Editing a nanobody against a DUF2004 domain protein

The target is a DUF2004 domain-containing protein from a Clostridiaceae bacterium: MDTSGIFGFLKNEGFADVSKMDYDEDIVVFKFLYEFNKPELDAAKEYADENYDEDNGEDEWYEEYYMPYLTDTAADNIRNVFDDIREEFEVEGDFIIYEMERENTDGCEVVMAFANMEIEINLDDIIEDLNL

The starting nanobody, numbered sequentially rather than by an antibody scheme: QVQLQESGGGLVQAGGSLRLSCAASGTTRVIIIMGWYRQAPGKQREWVAGISLTGIAEYADFVKGRFTISRDNAKNTVFLQMNSLKPEDTAVYYCNRGRELGGGGSEPWGKGTQVTVSS

Here is the predicted structure of the unmutated complex.
Amino acid sequence: MDTSGIFGFLKNEGFADVSKMDYDEDIVVFKFLYEFNKPELDAAKEYADENYDEDNGEDEWYEEYYMPYLTDTAADNIRNVFDDIREEFEVEGDFIIYEMERENTDGCEVVMAFANMEIEINLDDIIEDLNL
Amino acid sequence: QVQLQESGGGLVQAGGSLRLSCAASGTTRVIIIMGWYRQAPGKQREWVAGISLTGIAEYADFVKGRFTISRDNAKNTVFLQMNSLKPEDTAVYYCNRGRELGGGGSEPWGKGTQVTVSS
Repeated sequence: MDTSGIFGFLKNEGFADVSKMDYDEDIVVFKFLYEFNKPELDAAKEYADENYDEDNGEDEWYEEYYMPYLTDTAADNIRNVFDDIREEFEVEGDFIIYEMERENTDGCEVVMAFANMEIEINLDDIIEDLNL
Repeated sequence: QVQLQESGGGLVQAGGSLRLSCAASGTTRVIIIMGWYRQAPGKQREWVAGISLTGIAEYADFVKGRFTISRDNAKNTVFLQMNSLKPEDTAVYYCNRGRELGGGGSEPWGKGTQVTVSS
């Protein structure tokens, strides 16, 4: 498995704070930040403005519309990169995105793991073992 | 660790309806795609429906038009409205995350909720 190649691929995608962790002989783990650009933030705001019921207050605006939209946006882009890596490096993997806080919606923390095709990945166990 | 709990199953006559629920707890991770899966005795578990955080949904062909998936992000809960039920829908139903709208559920699986459709 070309772990240095995967690391370079992730850095070239423009994710912030990309770090590599060797979990064991078979599994590599990456942690990084997906940062939203202005068009993405503006689109999420427009979506939230169009859908929330003003009578229900700003909690609904954030929790039901704004933050879910941003997270879906990040997830779609991250999934595309994840799929590209799986194809180019002939690996399997999994990823998760951490919940944003309402006070900090500038980006999403991501954990992504890879291994060769025969290796089973349990990302819940990896996250626990690495205290992530 | 994510904890998923399925409920709402039961015995229903053909043509009837049931609404399944899946409550998620115990995690700071976002469950971006949530899915429903089912397993009949002696068969492999199969994907039924999936939904994104903003409500974009996909359905397996064998349930399209009869089942509706929805979610309540505030309650961290996902639902499966099952209408026009057939005996062939008899199975244990599970919720799990998906790696894509069309499936990709993984260990661990919950206990599930039994749906039994009598003719």

Every structure and binding outcome here is a computed prediction, not an assay result.

1. Problem: In the binder's CDR1, T28 forms a backbone-to-backbone hydrogen bond with target E99. Does T28K affect binding? Solution: It doesn't appear to; predicted binding is about level, and the starting design remains the incumbent. The variant's placement is uncertain, but a backbone contact plausibly cares little which side chain is attached.

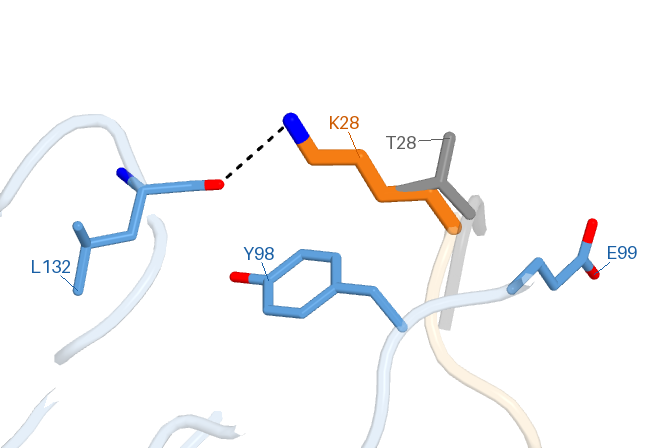
T28K near target Y98 and E99, with the old side chain gray, the new one orange and target residues blue. Each close-up shows one of several predicted models, with close polar atoms joined by dashes; the description keeps to bonds found in a majority of the models.

2. Problem: R99, in CDR3, lies against target D94 and hydrogen-bonds to G93's backbone, while its own backbone bonds to target R79. Would you keep R99K or drop it? Solution: Either way; predicted binding hardly shifts, so the incumbent stays. The new contacts are unresolved, though lysine's matching charge may make it an adequate substitute.

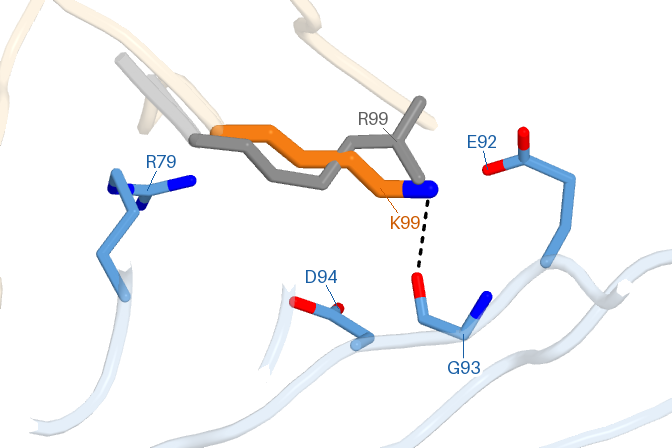
R99K with target R79, E92, G93 and D94.

3. Problem: L53, in CDR2, nestles against target P68, T71 and D72, with a backbone hydrogen bond to D72. How would you describe the impact of L53V? Solution: Negative, by prediction. No reliable arrangement emerges, but the shorter valine may cover this helical surface less well.

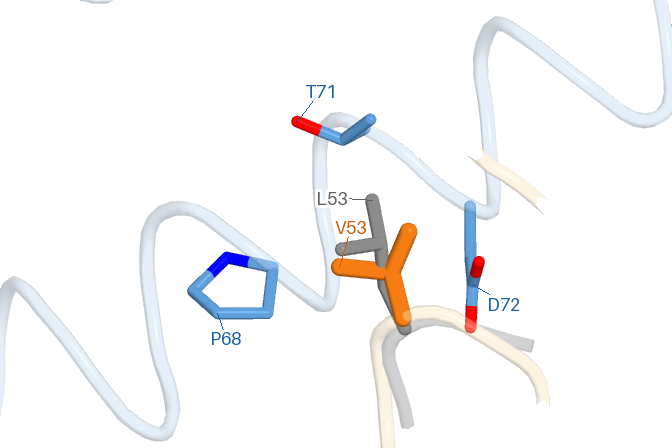
L53V with target P68, T71 and D72.

4. Problem: The neighboring binder residue, S52, hydrogen-bonds to target D72. Tell me whether S52H affects binding. Solution: It seems to: predicted binding weakens. The complex is poorly defined; perhaps a ring cannot bond to the aspartate from where the small hydroxyl sits.

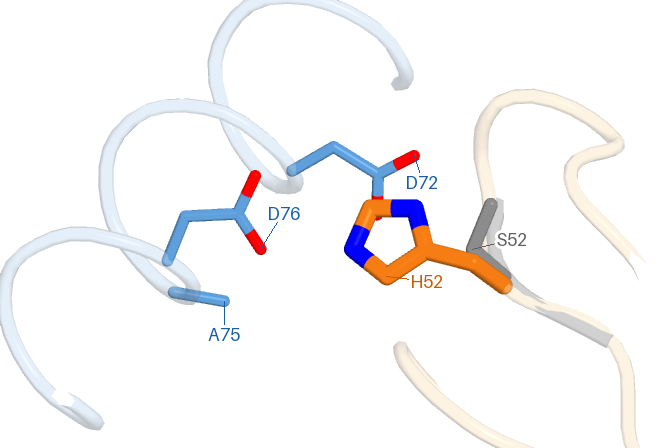
S52H laid onto the earlier design's pose, with target D72, A75 and D76.

5. Problem: T54, in CDR2, touches target Y69 and D72, bonding to D72 through both backbone and side chain. Would you keep T54N? Solution: Drop it; binding is expected to suffer. Its contacts cannot be trusted, but asparagine, although polar, may miss threonine's combination of hydroxyl bonding and methyl packing.

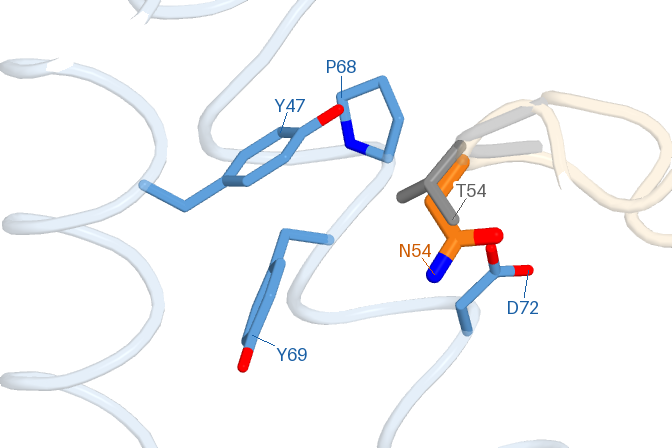
T54N laid onto the earlier design's pose, with target Y47, Y69 and D72.

6. Problem: I32, in CDR1, rests on target A75 and I97. What is the impact of I32V? Solution: Strongly positive, according to the prediction, and this design becomes the incumbent. V32 keeps A75, while binder V30 takes up packing against target I97. Binder Q1 gains a hydrogen bond to target D125, and binder R99 loses its bond to target G93. Removing a methyl group may let the loop settle more comfortably.

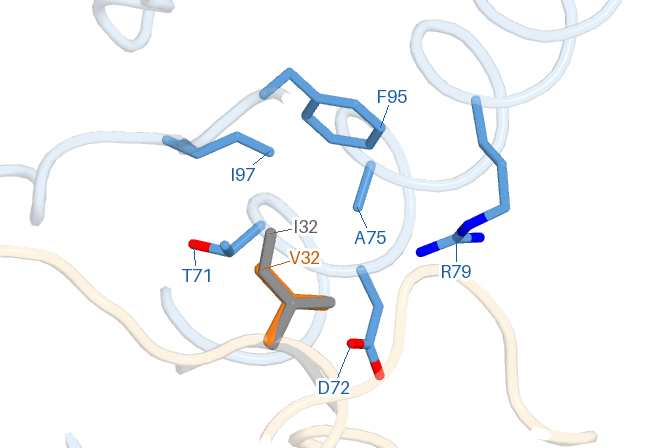
I32V with target T71, A75, F95 and I97.

7. Problem: In the incumbent, L53 contacts target P68 and T71, and its backbone bonds to target D72. Does L53F affect binding? Solution: It seems to: modelled binding weakens sharply. The docking is uncertain, but since valine also loses ground, the site probably selects for shape beyond simple hydrophobicity.

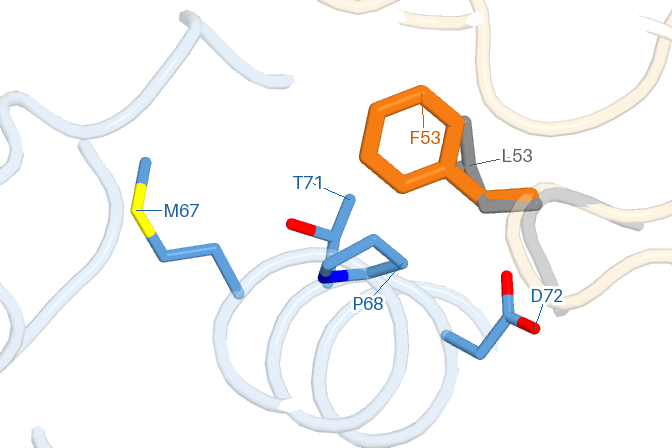
L53F with target M67, P68, T71 and D72.

8. Problem: E100, in CDR3, only grazes target R79. Would you keep E100A or drop it? Solution: Drop it; predicted binding suffers badly. The variant has no dependable placement, and so faint a contact does not explain the loss. Attraction to the arginine or support for the loop's shape may be involved.

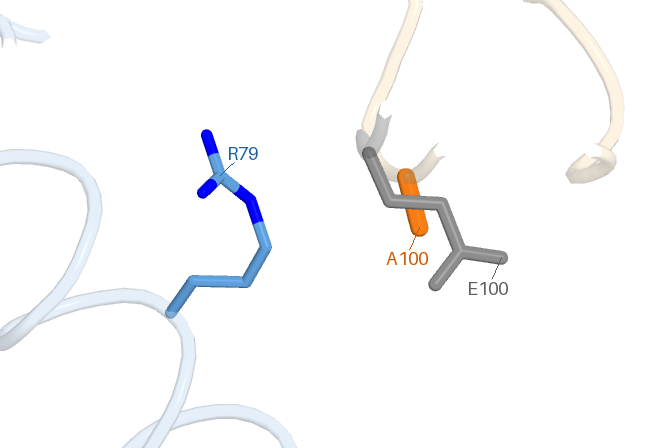
E100A laid onto the earlier design's pose, with target R79.

9. Problem: V30, in CDR1, sits against target T71 and I97 and pairs with I97 backbone to backbone. How would you describe the impact of V30F? Solution: Negative, most likely. F30 leans on target E99 instead, giving up both the earlier packing and the backbone bond. The ring seems too bulky to let the chains lie together.

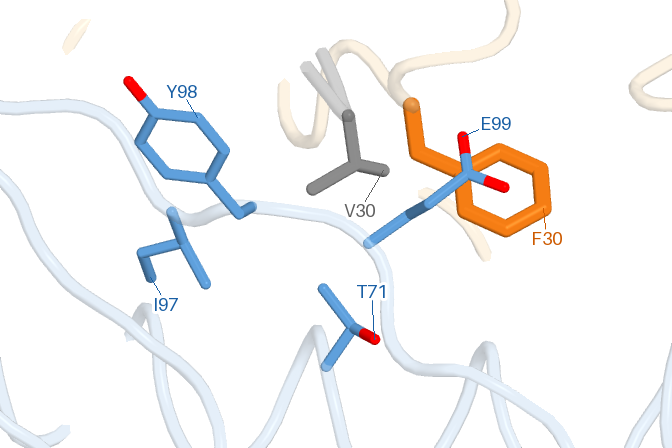
V30F with target T71, I97 and E99.

10. Problem: R29, in CDR1, lies along target I96, Y98 and I127 and forms a salt bridge with target D124. Tell me whether R29K affects binding. Solution: It doesn't appear to in the model, and the incumbent stands. K29 keeps the packing without the salt bridge, and binder V30 no longer rests on target I97. Covering the hydrophobic patch may matter more than the ion pair.

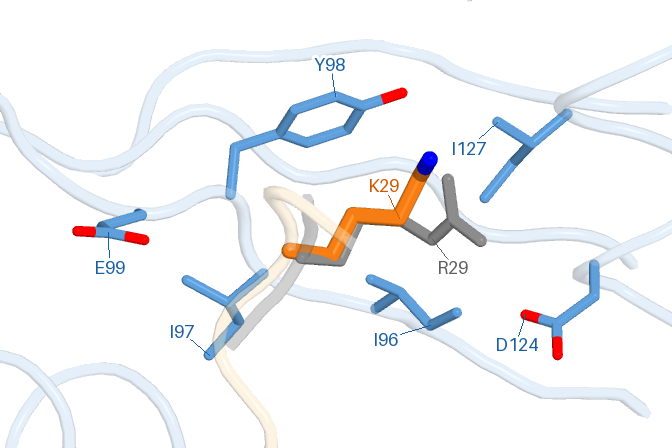
R29K with target I96, Y98, D124 and I127.

11. Problem: E107, in CDR3, makes only marginal contact with target E120. Would you keep E107D? Solution: Drop it; computed binding falls steeply. The charge is unchanged and the side chain merely shorter. With the variant's position unclear, the contacts offer no explanation.

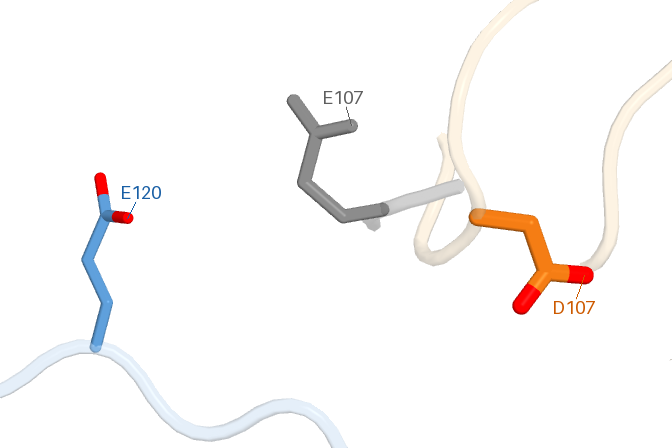
E107D with target E120.

12. Problem: Binder L53 still covers target P68 and T71, its backbone bonded to target D72. What is the impact of L53H? Solution: Negative, the prediction says. H53 preserves those contacts and adds a hydrogen bond to T71. That bond apparently cannot compensate for replacing leucine with a flat, polar ring.

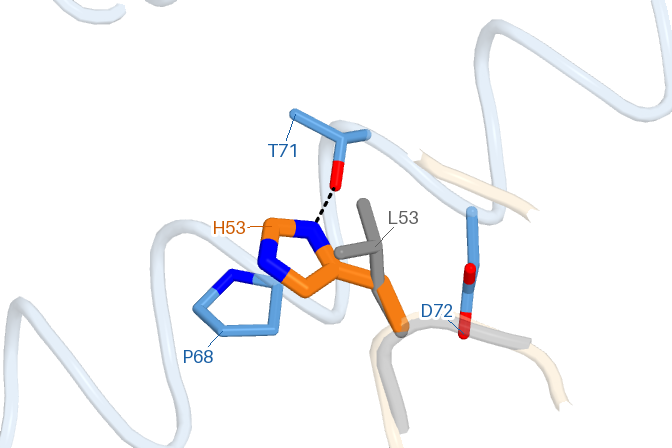
L53H with target P68, T71 and D72.

13. Problem: In the incumbent, binder T28 just brushes target E99. Does T28S affect binding? Solution: Apparently not; predicted binding holds steady, and threonine is retained. S28 makes equally slight contact. Together with the lysine result, this suggests that the side chain contributes little.

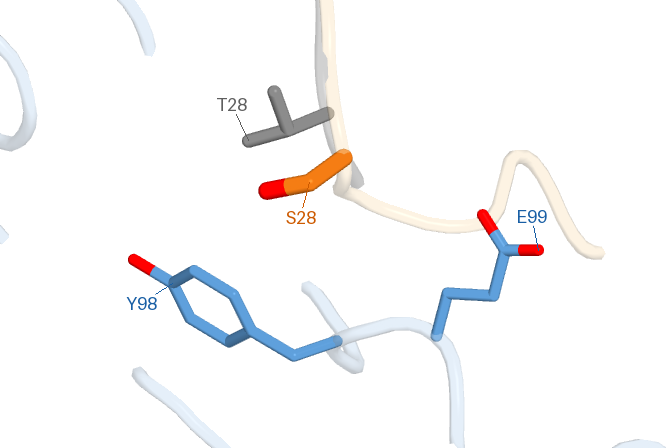
T28S with target Y98 and E99.

14. Problem: Binder R99 now touches target F82, lies close to the like-charged target R86, and bonds through its backbone to target R79. Would you keep R99E or drop it? Solution: Drop it; binding is predicted to be much weaker. E99 keeps the backbone bond and rests on R79. Elsewhere, binder R29 and V30 lose their packing with target I127 and I97 respectively, and binder R97 loses its bond to target F95's backbone. Since lysine is tolerated, the nearby acidic E92 and D94 of the target may count for more than R86.

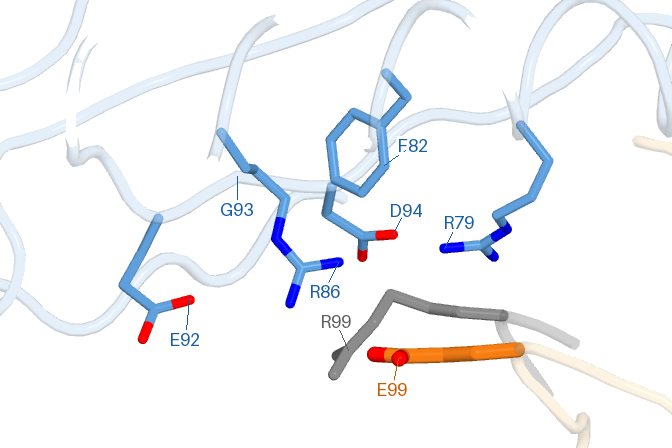
R99E with target R79, F82, R86, E92 and D94.

15. Problem: Consider binder L53 beside target P68 and T71, with its backbone bond to target D72. How would you describe the impact of L53N? Solution: Most likely very negative. No trustworthy binding geometry emerges. Asparagine roughly resembles leucine in outline, so nonpolar character probably matters alongside shape.

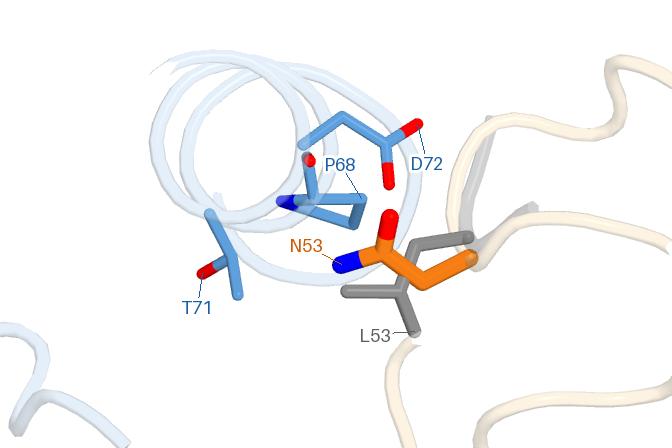
L53N laid onto the earlier design's pose, with target P68, T71 and D72.

16. Problem: Binder R29 spans target I96, Y98 and I127 and pairs with the charge of target D124. Tell me whether R29Y affects binding. Solution: It seems to: predicted binding improves greatly, making this the new incumbent. Y29 keeps the hydrophobic contacts and both touches and hydrogen-bonds to D124. Binder R99 gains packing with target D94, while binder V30 loses it with target I97. A rigid ring probably covers the patch better than arginine or lysine, while its hydroxyl can still serve the aspartate.

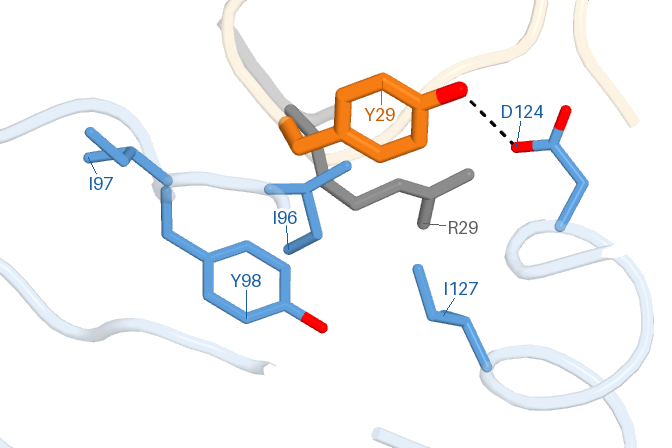
R29Y with target I96, Y98, D124 and I127.

17. Problem: In this incumbent, L53 sits against target P68, T71 and D72, retaining its backbone bond to D72. Would you keep L53A? Solution: Drop it; modelled binding declines. A53 keeps P68, T71 and the bond but no longer packs against D72. Binder Q1 and T28 gain hydrogen bonds to target E128 and E99 respectively, and binder V32 reaches target T71, while binder Y29 loses its packing with target D124. Alanine likely fills too little of leucine's space.

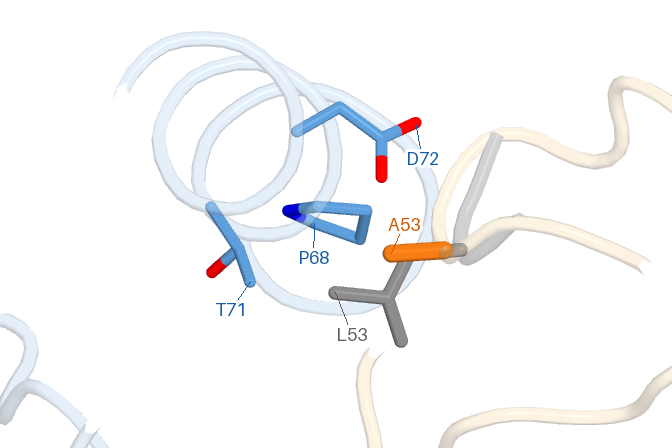
L53A with target P68, T71 and D72.

The best design overall is I32V+R29Y, with a confidently modelled interface and far better predicted binding than the start: QVQLQESGGGLVQAGGSLRLSCAASGTTYVIVIMGWYRQAPGKQREWVAGISLTGIAEYADFVKGRFTISRDNAKNTVFLQMNSLKPEDTAVYYCNRGRELGGGGSEPWGKGTQVTVSS

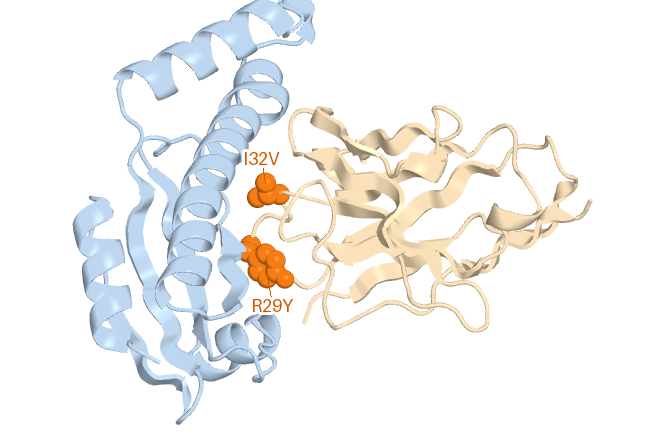
The final complex, with the target pale blue, the binder pale orange and the side chains of I32V+R29Y as orange spheres.

What does this target want? In CDR1, the predictions favor tyrosine at 29, covering target I96, Y98 and I127 while bonding to D124. They favor compact valines at 30, whose backbone pairs with target I97, and at 32, against target A75; the larger residue tried at each fares worse. Position 28 tolerates lysine or serine.

In CDR2, they favor keeping S52, L53 and T54 gathered around target D72. The small hydroxyl side chains supply hydrogen bonds, and leucine outperforms every smaller, aromatic or polar replacement tried.

In CDR3, they favor a positive residue at 99, where arginine ends up forming a salt bridge with target E92. Binder R97, never edited, pairs with target D94 and bonds to F95's backbone. The predictions argue against an acid at 99, and against trimming binder E100 or E107, however slight their contacts look.